# Varying a nanobody against a Mycoplasma thioredoxin family protein

The target was a thioredoxin family protein from Mycoplasma.

Target sequence: MIHNDLTKQDVFSFLDNSKGVKLLVFYTDWCGPCKMLYANTLTELDQKDNVEILRVNIDKNRDFAREMNITSIPYIQIYKDAKYVTALSGYLPYSELKSVLDKVSKE

Starting nanobody, numbered sequentially along the chain: QVQLVESGGGVVQPGRSLRLSCAASGFVSDEQPMGWYRQAPGKQRELVASILAALGLTNYADSVKGRFTISRDNSKNTMYLQMNSLKPEDTAVYYCATGGGVSLDGTPRKHWGQGTQVTVSS

Predicted structure:
Amino acid sequence: MIHNDLTKQDVFSFLDNSKGVKLLVFYTDWCGPCKMLYANTLTELDQKDNVEILRVNIDKNRDFAREMNITSIPYIQIYKDAKYVTALSGYLPYSELKSVLDKVSKE
Amino acid sequence: QVQLVESGGGVVQPGRSLRLSCAASGFVSDEQPMGWYRQAPGKQRELVASILAALGLTNYADSVKGRFTISRDNSKNTMYLQMNSLKPEDTAVYYCATGGGVSLDGTPRKHWGQGTQVTVSS
Repeated sequence: MIHNDLTKQDVFSFLDNSKGVKLLVFYTDWCGPCKMLYANTLTELDQKDNVEILRVNIDKNRDFAREMNITSIPYIQIYKDAKYVTALSGYLPYSELKSVLDKVSKE
Repeated sequence: QVQLVESGGGVVQPGRSLRLSCAASGFVSDEQPMGWYRQAPGKQRELVASILAALGLTNYADSVKGRFTISRDNSKNTMYLQMNSLKPEDTAVYYCATGGGVSLDGTPRKHWGQGTQVTVSS
């Protein structure tokens, strides 16, 4: 499920005591690589792998982006069982991000 | 500003090996994927191999699996592509690149090298 336009509070509500792998994606509406990630990669992950994806527009959440030290977009954070695992900076096609999620799920 | 410079291309016979290097002249984060791409004349640029240092993950195109190996030496700020059992179909200009993105002010963060020619022919 893709959840758009989340705030900081929304993100923490989704992650608190959660199970499984979730993506937290920081983006803006003007960002070309962010649009590619959404259209090609995130949509396919949602359809084929039922990955829960939390999307935060940093233009609407500037304080949150500052707290998270976001300097470039798209920025993808990976959580497993409510715990931060790692982050990825930039566009990845479906096959590459799927490979990352598969490794995170097994480890 | 990151600059990427490829080297190691050349003309070789089928079945031989080449090792490509991609030297970076600026900081590239472990979180930023790096990769090798290739473009044959009249074809679209395609991903050959990628590496994500933060997770120690590598990925390869099906056409090169088992023959090519990507690696990264962070102490030298250099990425490599070891190309074994080369085929005529591997003939292309090879580019190294960082993962795509933009800074918050809209400045592109995807960086490409100038390319190095690999020609496999008898």

All structures and binding outcomes described here were predicted by computation rather than measured.

## 1. Mutant L52->I

In the binder's CDR2, L52 rested against target L88 and was replaced by its isomer, isoleucine. The mutant ranked better and became the running best. I52 kept the contact with L88, and binder L57 gained packing against target S99. The beta-branched side chain may have fitted this hydrophobic spot more neatly.

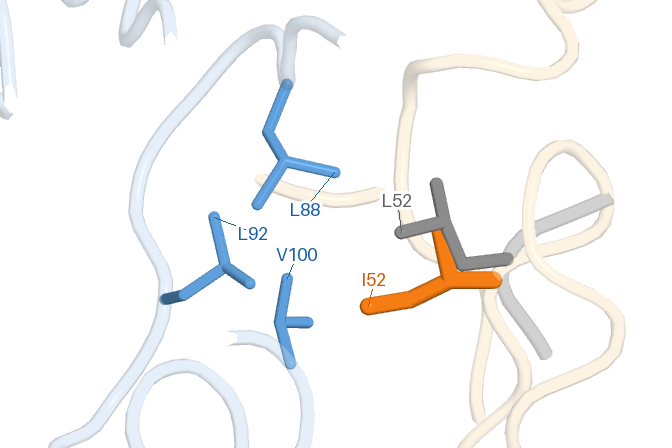
L52->I beside target L88, L92 and V100, with the old side chain in gray, the new one in orange and target residues in blue. Only one of the repeated predictions is pictured each time, with dashes for its possible hydrogen bonds; the text goes by what most predictions agree on, which may be fewer bonds.

## 2. Mutant Q32->E, G106->M

Binder Q32 in CDR1 only grazed target S89, and G106 in CDR3 only grazed target W30. Changing them to glutamate and methionine was expected to hurt greatly. The mutant could not be placed reliably on the target. Either the added charge or the loss of glycine's backbone freedom could have been responsible.

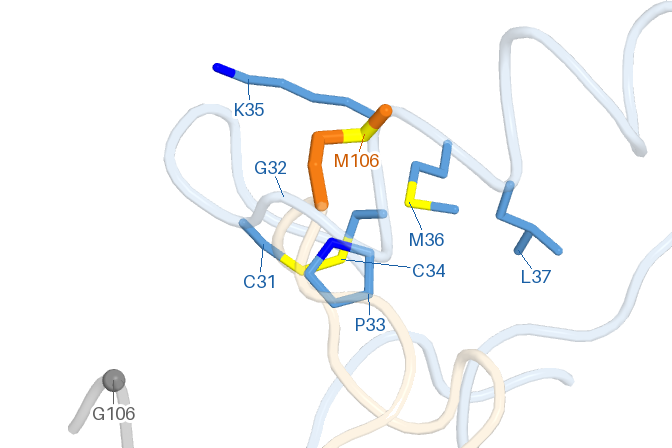
G106->M, overlaid on the earlier design's pose, with target residues C31 through L37.

## 3. Mutant E31->V, V102->T

Binder E31 in CDR1 hydrogen-bonded to target Y75, packed against Y75, A87 and L88, and paired its backbone with that of S89. Binder V102 in CDR3 nestled among target W30, C31, P33 and I73, with a backbone hydrogen bond to I73. With valine at 31 and threonine at 102, the design ranked far worse. No dependable pose emerged. Putting a hydroxyl into a nonpolar patch was a plausible cost, although the effects of the two mutations could not be separated.

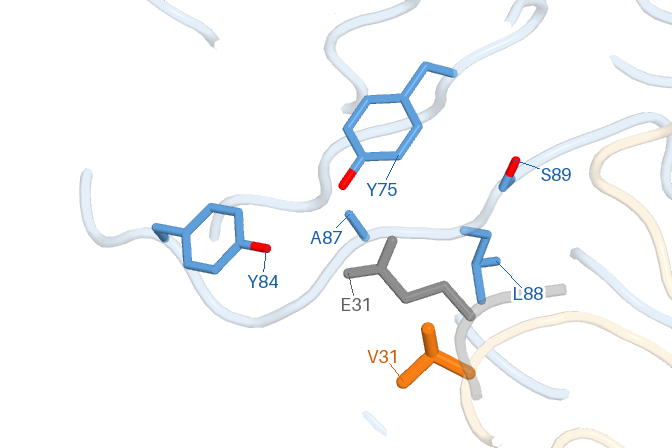
E31->V, overlaid on the earlier design's pose, near target Y75, A87, L88 and S89.

## 4. Mutant L104->M

Methionine replaced binder L104, a CDR3 residue that lay against target T71 and I73 and shared a backbone hydrogen bond with T71. This mutant underperformed in silico. Its placement was too uncertain to assign contacts, but the more flexible methionine may have anchored the loop less firmly than leucine.

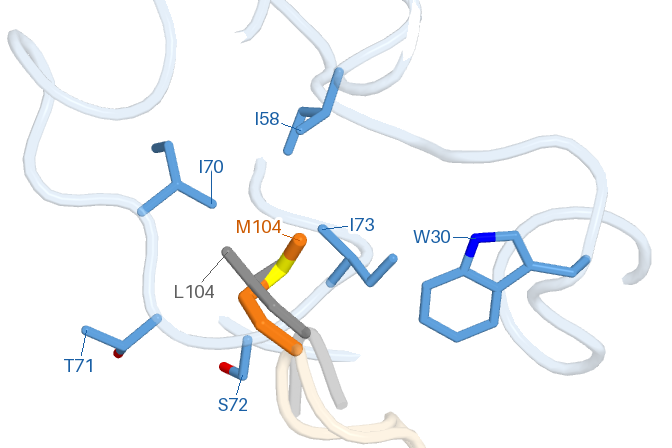
L104->M among target W30, I58, T71 and I73.

## 5. Mutant P33->V

The binder's P33, in CDR1, packed against target L92. When it became valine, the modelled interface deteriorated. V33 still touched L92, but binder E31 lost its packing on target L88. Valine probably gave up proline's backbone restraint without reaching anything new.

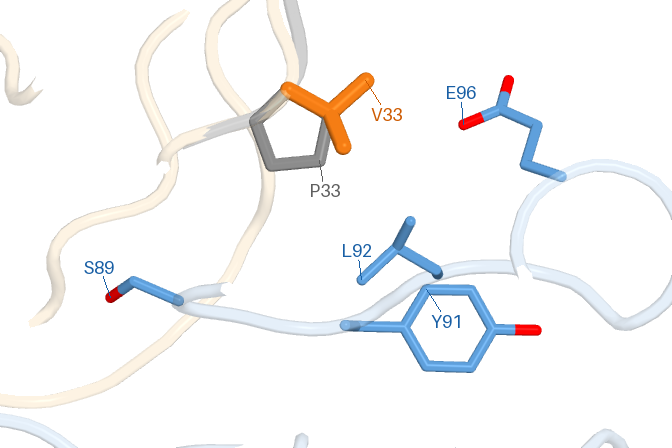
Binder P33->V near target S89, Y91, L92 and E96.

## 6. Mutant G106->H

Binder G106, which brushed target W30, was now changed alone, to histidine. The result ranked far below the running best and had no reliable pose. Since the glycine made so little contact, the loop may have needed its small size or flexibility, which would also fit the earlier mutant carrying methionine here.

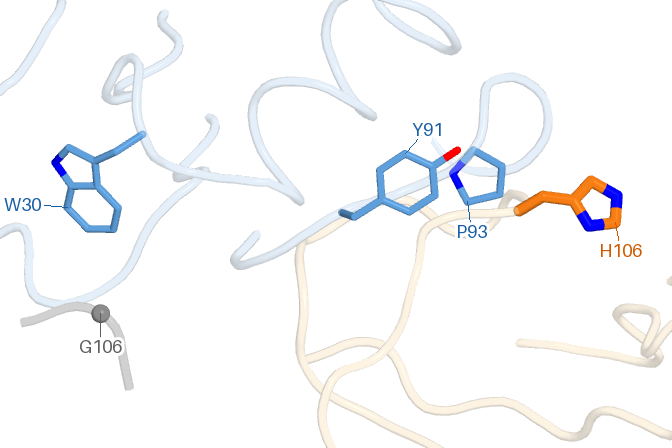
G106->H, overlaid on the earlier design's pose, near target W30, Y91 and P93.

## 7. Mutant S29->D, K110->E

Neither binder S29 in CDR1 nor K110 in CDR3 touched the target consistently, and both were made acidic. The pair outperformed the running best in silico and was carried forward. D29 just reached target S89, E110 made no lasting contact, and binder L55 lost packing against target K103. These contacts did not explain the gain. The more negative charge may have mattered, but neither mutation could be credited alone.

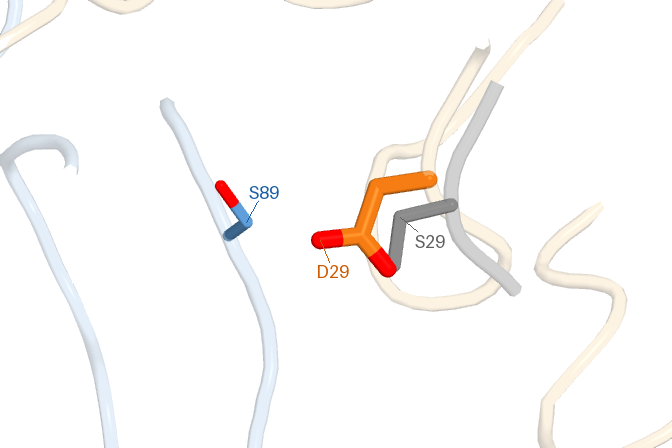
S29->D beside target S89.

## 8. Mutant E31->I

Isoleucine replaced binder E31, which hydrogen-bonded to target Y75 and lay along Y75, A87 and L88. The ranking was essentially unchanged, and the running best kept glutamate. I31 packed against the same residues and target S89, and preserved the backbone bond to S89. Hydrophobic contact apparently made up for the missing bond to Y75, suggesting that a charge was not required here.

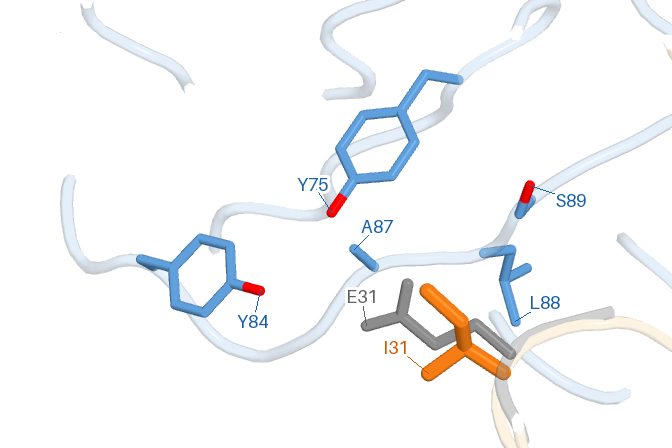
E31->I with target Y75, A87, L88 and S89.

## 9. Mutant L104->F

Binder L104, now resting on target T71, S72 and I73, was enlarged to phenylalanine. The mutation was expected to hurt severely. No trustworthy arrangement of the complex was found. Taken with the methionine result, this suggested that the site favored leucine's particular shape and that hydrophobicity alone was not enough.

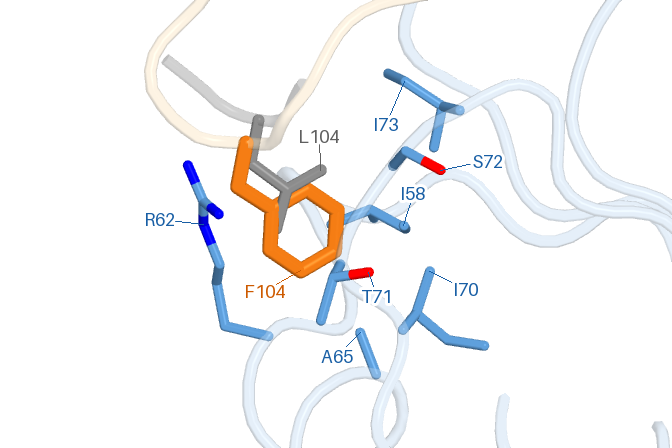
L104->F among target I58, R62, A65, T71 and I73.

## 10. Mutant I52->N

Binder I52, the partner of target L88, was changed to asparagine, which is similar in size but polar. The design underperformed by a wide margin in silico, and its position on the target was uncertain. Both leucine and isoleucine had packed here, so the likely problem was an amide giving up water to face a nonpolar surface.

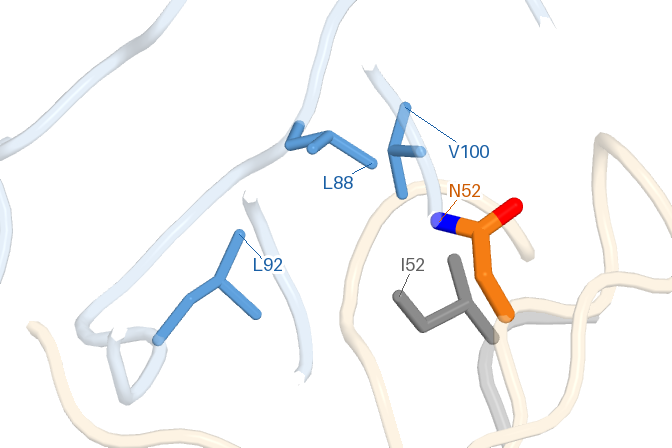
I52->N near target L88, L92 and V100.

## 11. Mutant P33->L

Binder P33, still in contact with target L92, was changed to leucine. The modelled interface improved greatly, making this the running best. L33 packed against target E96 instead of L92, and binder N59 gained both packing and a hydrogen bond with E96. Leucine extends farther than proline or valine, and that reach may have helped CDR1 and CDR2 settle together against the target helix bearing E96.

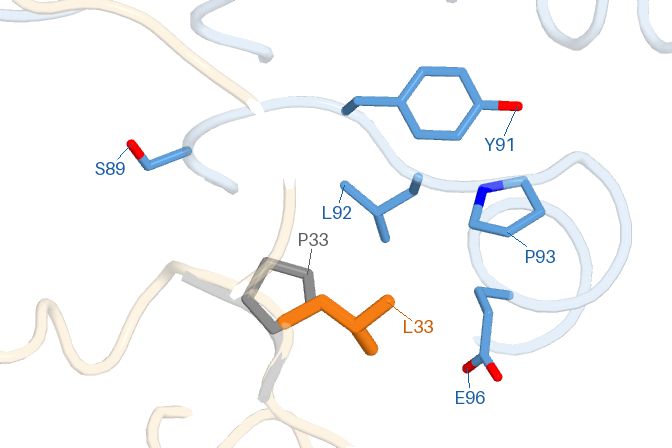
Binder P33->L with target Y91, L92, P93 and E96.

## 12. Mutant V102->I

Binder V102, which sat against target W30, C31, P33 and I73, gained a carbon by becoming isoleucine. This was expected neither to help nor to hurt, so valine stayed. I102 kept the backbone bond to I73 and the packing on W30, C31 and P33, but no longer packed against I73. The patch seemed to accept a slightly larger aliphatic group without rewarding it.

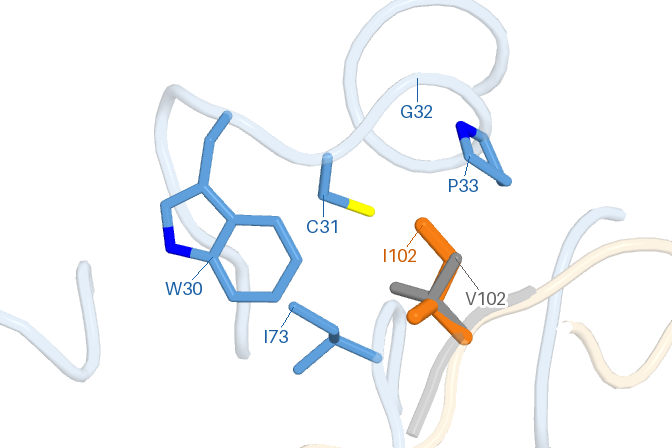
V102->I against target W30, C31, P33 and I73.

## 13. Mutant E31->R, S50->K

Basic residues replaced binder E31, hydrogen-bonded to target Y75, and binder S50 in CDR2, hydrogen-bonded to target E96. The modelled interface deteriorated sharply. R31 still bonded to Y75 but stopped packing against it, while K50 touched E96 without a hydrogen bond. Binder R109 lost a hydrogen bond to target S89, although the backbone of binder L55 gained one to target K103. The long cationic side chains may have fitted poorly, but their separate effects were unknown.

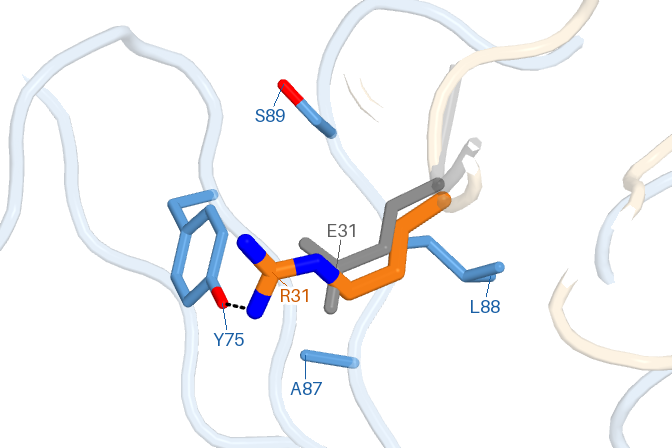
E31->R near target Y75, A87, L88 and S89.

## 14. Mutant E31->D

Binder E31, spanning target Y75, A87 and L88, was shortened to aspartate with its charge intact. The mutant ranked worse. D31 retained the packing on L88 and the backbone bond to target S89, and added a hydrogen bond to S89, but it lost Y75 and A87. Binder R109 also lost its bond to S89. Given that isoleucine had been tolerated, packing across this surface appeared to matter more than negative charge.

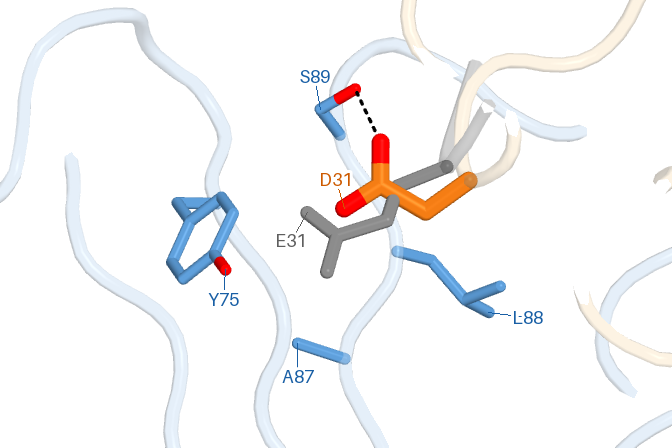
E31->D beside target Y75, A87, L88 and S89.

## 15. Mutant G100->Y

Binder G100 in CDR3 formed a main-chain hydrogen bond with target Y91. Substituting tyrosine made the design underperform heavily in silico. No convincing pose remained. Where two backbones approached so closely, there was probably no room for an aromatic ring.

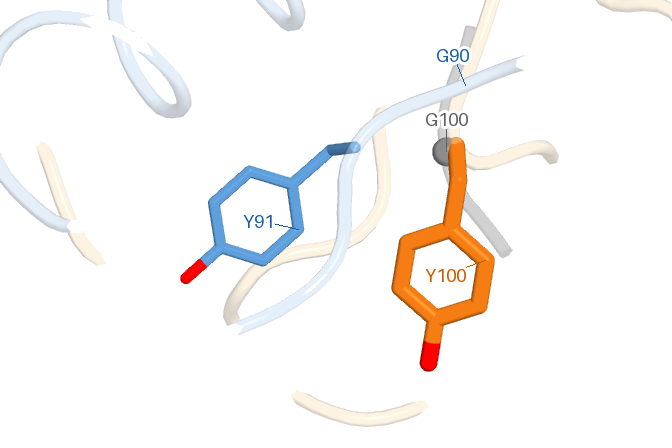
G100->Y next to target G90 and Y91.

## 16. Mutant L33->S, S50->R

Binder L33 packed against target E96, and binder S50 hydrogen-bonded to it. Replacing them with serine and arginine gave a design that ranked far worse. R50 packed against E96 and formed a salt bridge with it, but S33 only skimmed target S89 and L92. Binder I52 gained contact with L92, while binder L57 lost target S99. The salt bridge apparently could not offset the loss of leucine, the bulk of arginine, or both.

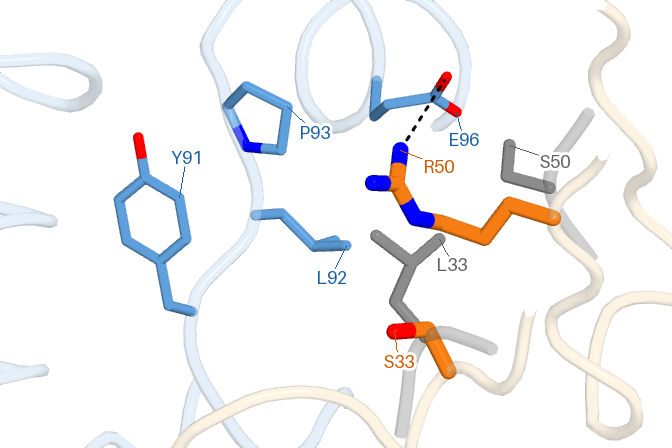
L33->S and S50->R with target Y91, L92, P93 and E96.

## 17. Mutant E31->N, L33->F

Asparagine replaced binder E31, which engaged target Y75, A87, L88 and S89, and phenylalanine replaced binder L33, which leaned on target E96. Together they were expected to hurt considerably. N31 lost Y75 but bonded to the backbone of A87, F33 spread over target L92, P93 and E96, and binder R109 lost its bond to S89. Asparagine may have shared aspartate's short reach, and the ring may have been too bulky despite its wider contact, but neither mutation was tested alone.

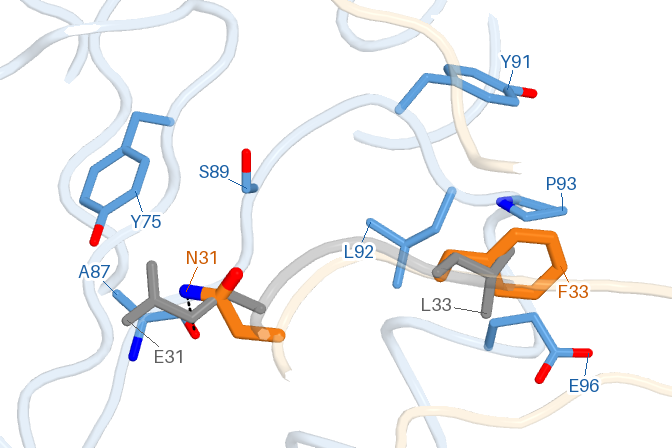
E31->N and L33->F with target Y75, A87, L92, P93 and E96.

## 18. Mutant S103->T

Binder S103 in CDR3, in only glancing contact with target W30, T71 and S72, became threonine. The mutant ranked about level with the running best and was not carried forward. T103 made the same faint contacts, so its extra methyl group probably found little to pack against.

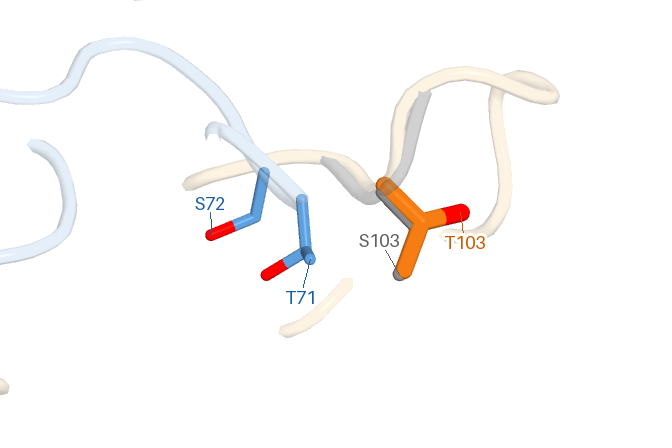
S103->T near target T71 and S72.

## 19. Mutant G101->M

Methionine replaced binder G101, a CDR3 residue that lightly touched target P33, I73, P74 and G90. A large deterioration of the modelled interface followed. M101 packed against target S89 and G90, but binder E31 lost its packing on target Y75, and binder R109 lost both its packing on target S72 and its bond to S89. The new side chain seemed to win its contacts by displacing its neighbors.

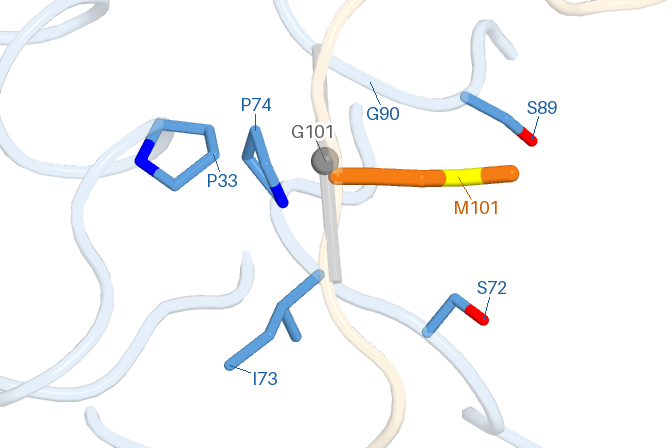
G101->M among target P33, S72, I73, P74, S89 and G90.

## The final design and what the target favors

The best design overall was mutant 11, which carried S29->D, P33->L, L52->I and K110->E. It ranked far better than the starting nanobody, and its interface was predicted with confidence.

Final sequence: QVQLVESGGGVVQPGRSLRLSCAASGFVDDEQLMGWYRQAPGKQRELVASIIAALGLTNYADSVKGRFTISRDNSKNTMYLQMNSLKPEDTAVYYCATGGGVSLDGTPREHWGQGTQVTVSS

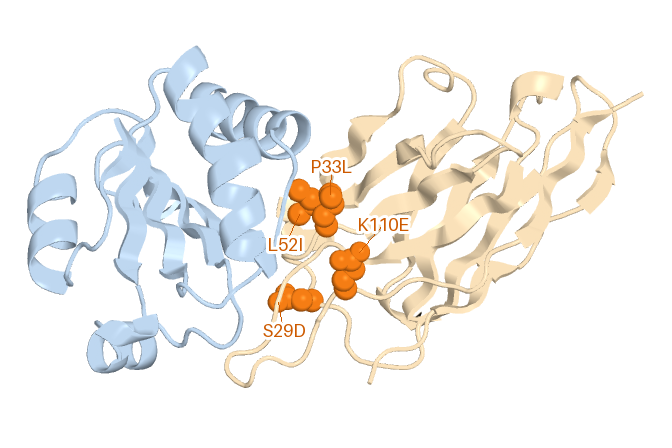
The whole final complex, with the target in pale blue, the binder in pale orange and the side chains that differ from the start as orange spheres.

In CDR3, the predictions favored close backbone pairing supported by aliphatic side chains. Binder G100, V102 and L104 made main-chain hydrogen bonds with target Y91, I73 and T71, respectively. Valine or isoleucine suited position 102, against target W30, C31 and P33, while leucine was preferred at 104, against target I58, T71 and I73. Binder R109 hydrogen-bonded to target S72 and S89. It was never mutated, but every mutant that lost its bond to S89 ranked lower.

In CDR1, the predictions favored glutamate or isoleucine at 31, able to pack across target Y75, A87 and L88, and leucine at 33, reaching target E96. CDR2 met E96 with the small polar residues S50 and N59, and placed I52 against target L88. Binder L55 and L57, also never varied, covered target T86, S99 and V100. The acidic pair at binder positions 29 and 110 was favored for reasons the contacts left open.

The predictions argued against large side chains in place of binder G100, G101 or G106, a polar amide at 52, aspartate at 31, valine at 33, and methionine or phenylalanine at 104. Long basic residues at 50 and threonine at 102 were also suspect, although they appeared only in double mutants. A new contact, even a salt bridge, did not by itself make a design rank better.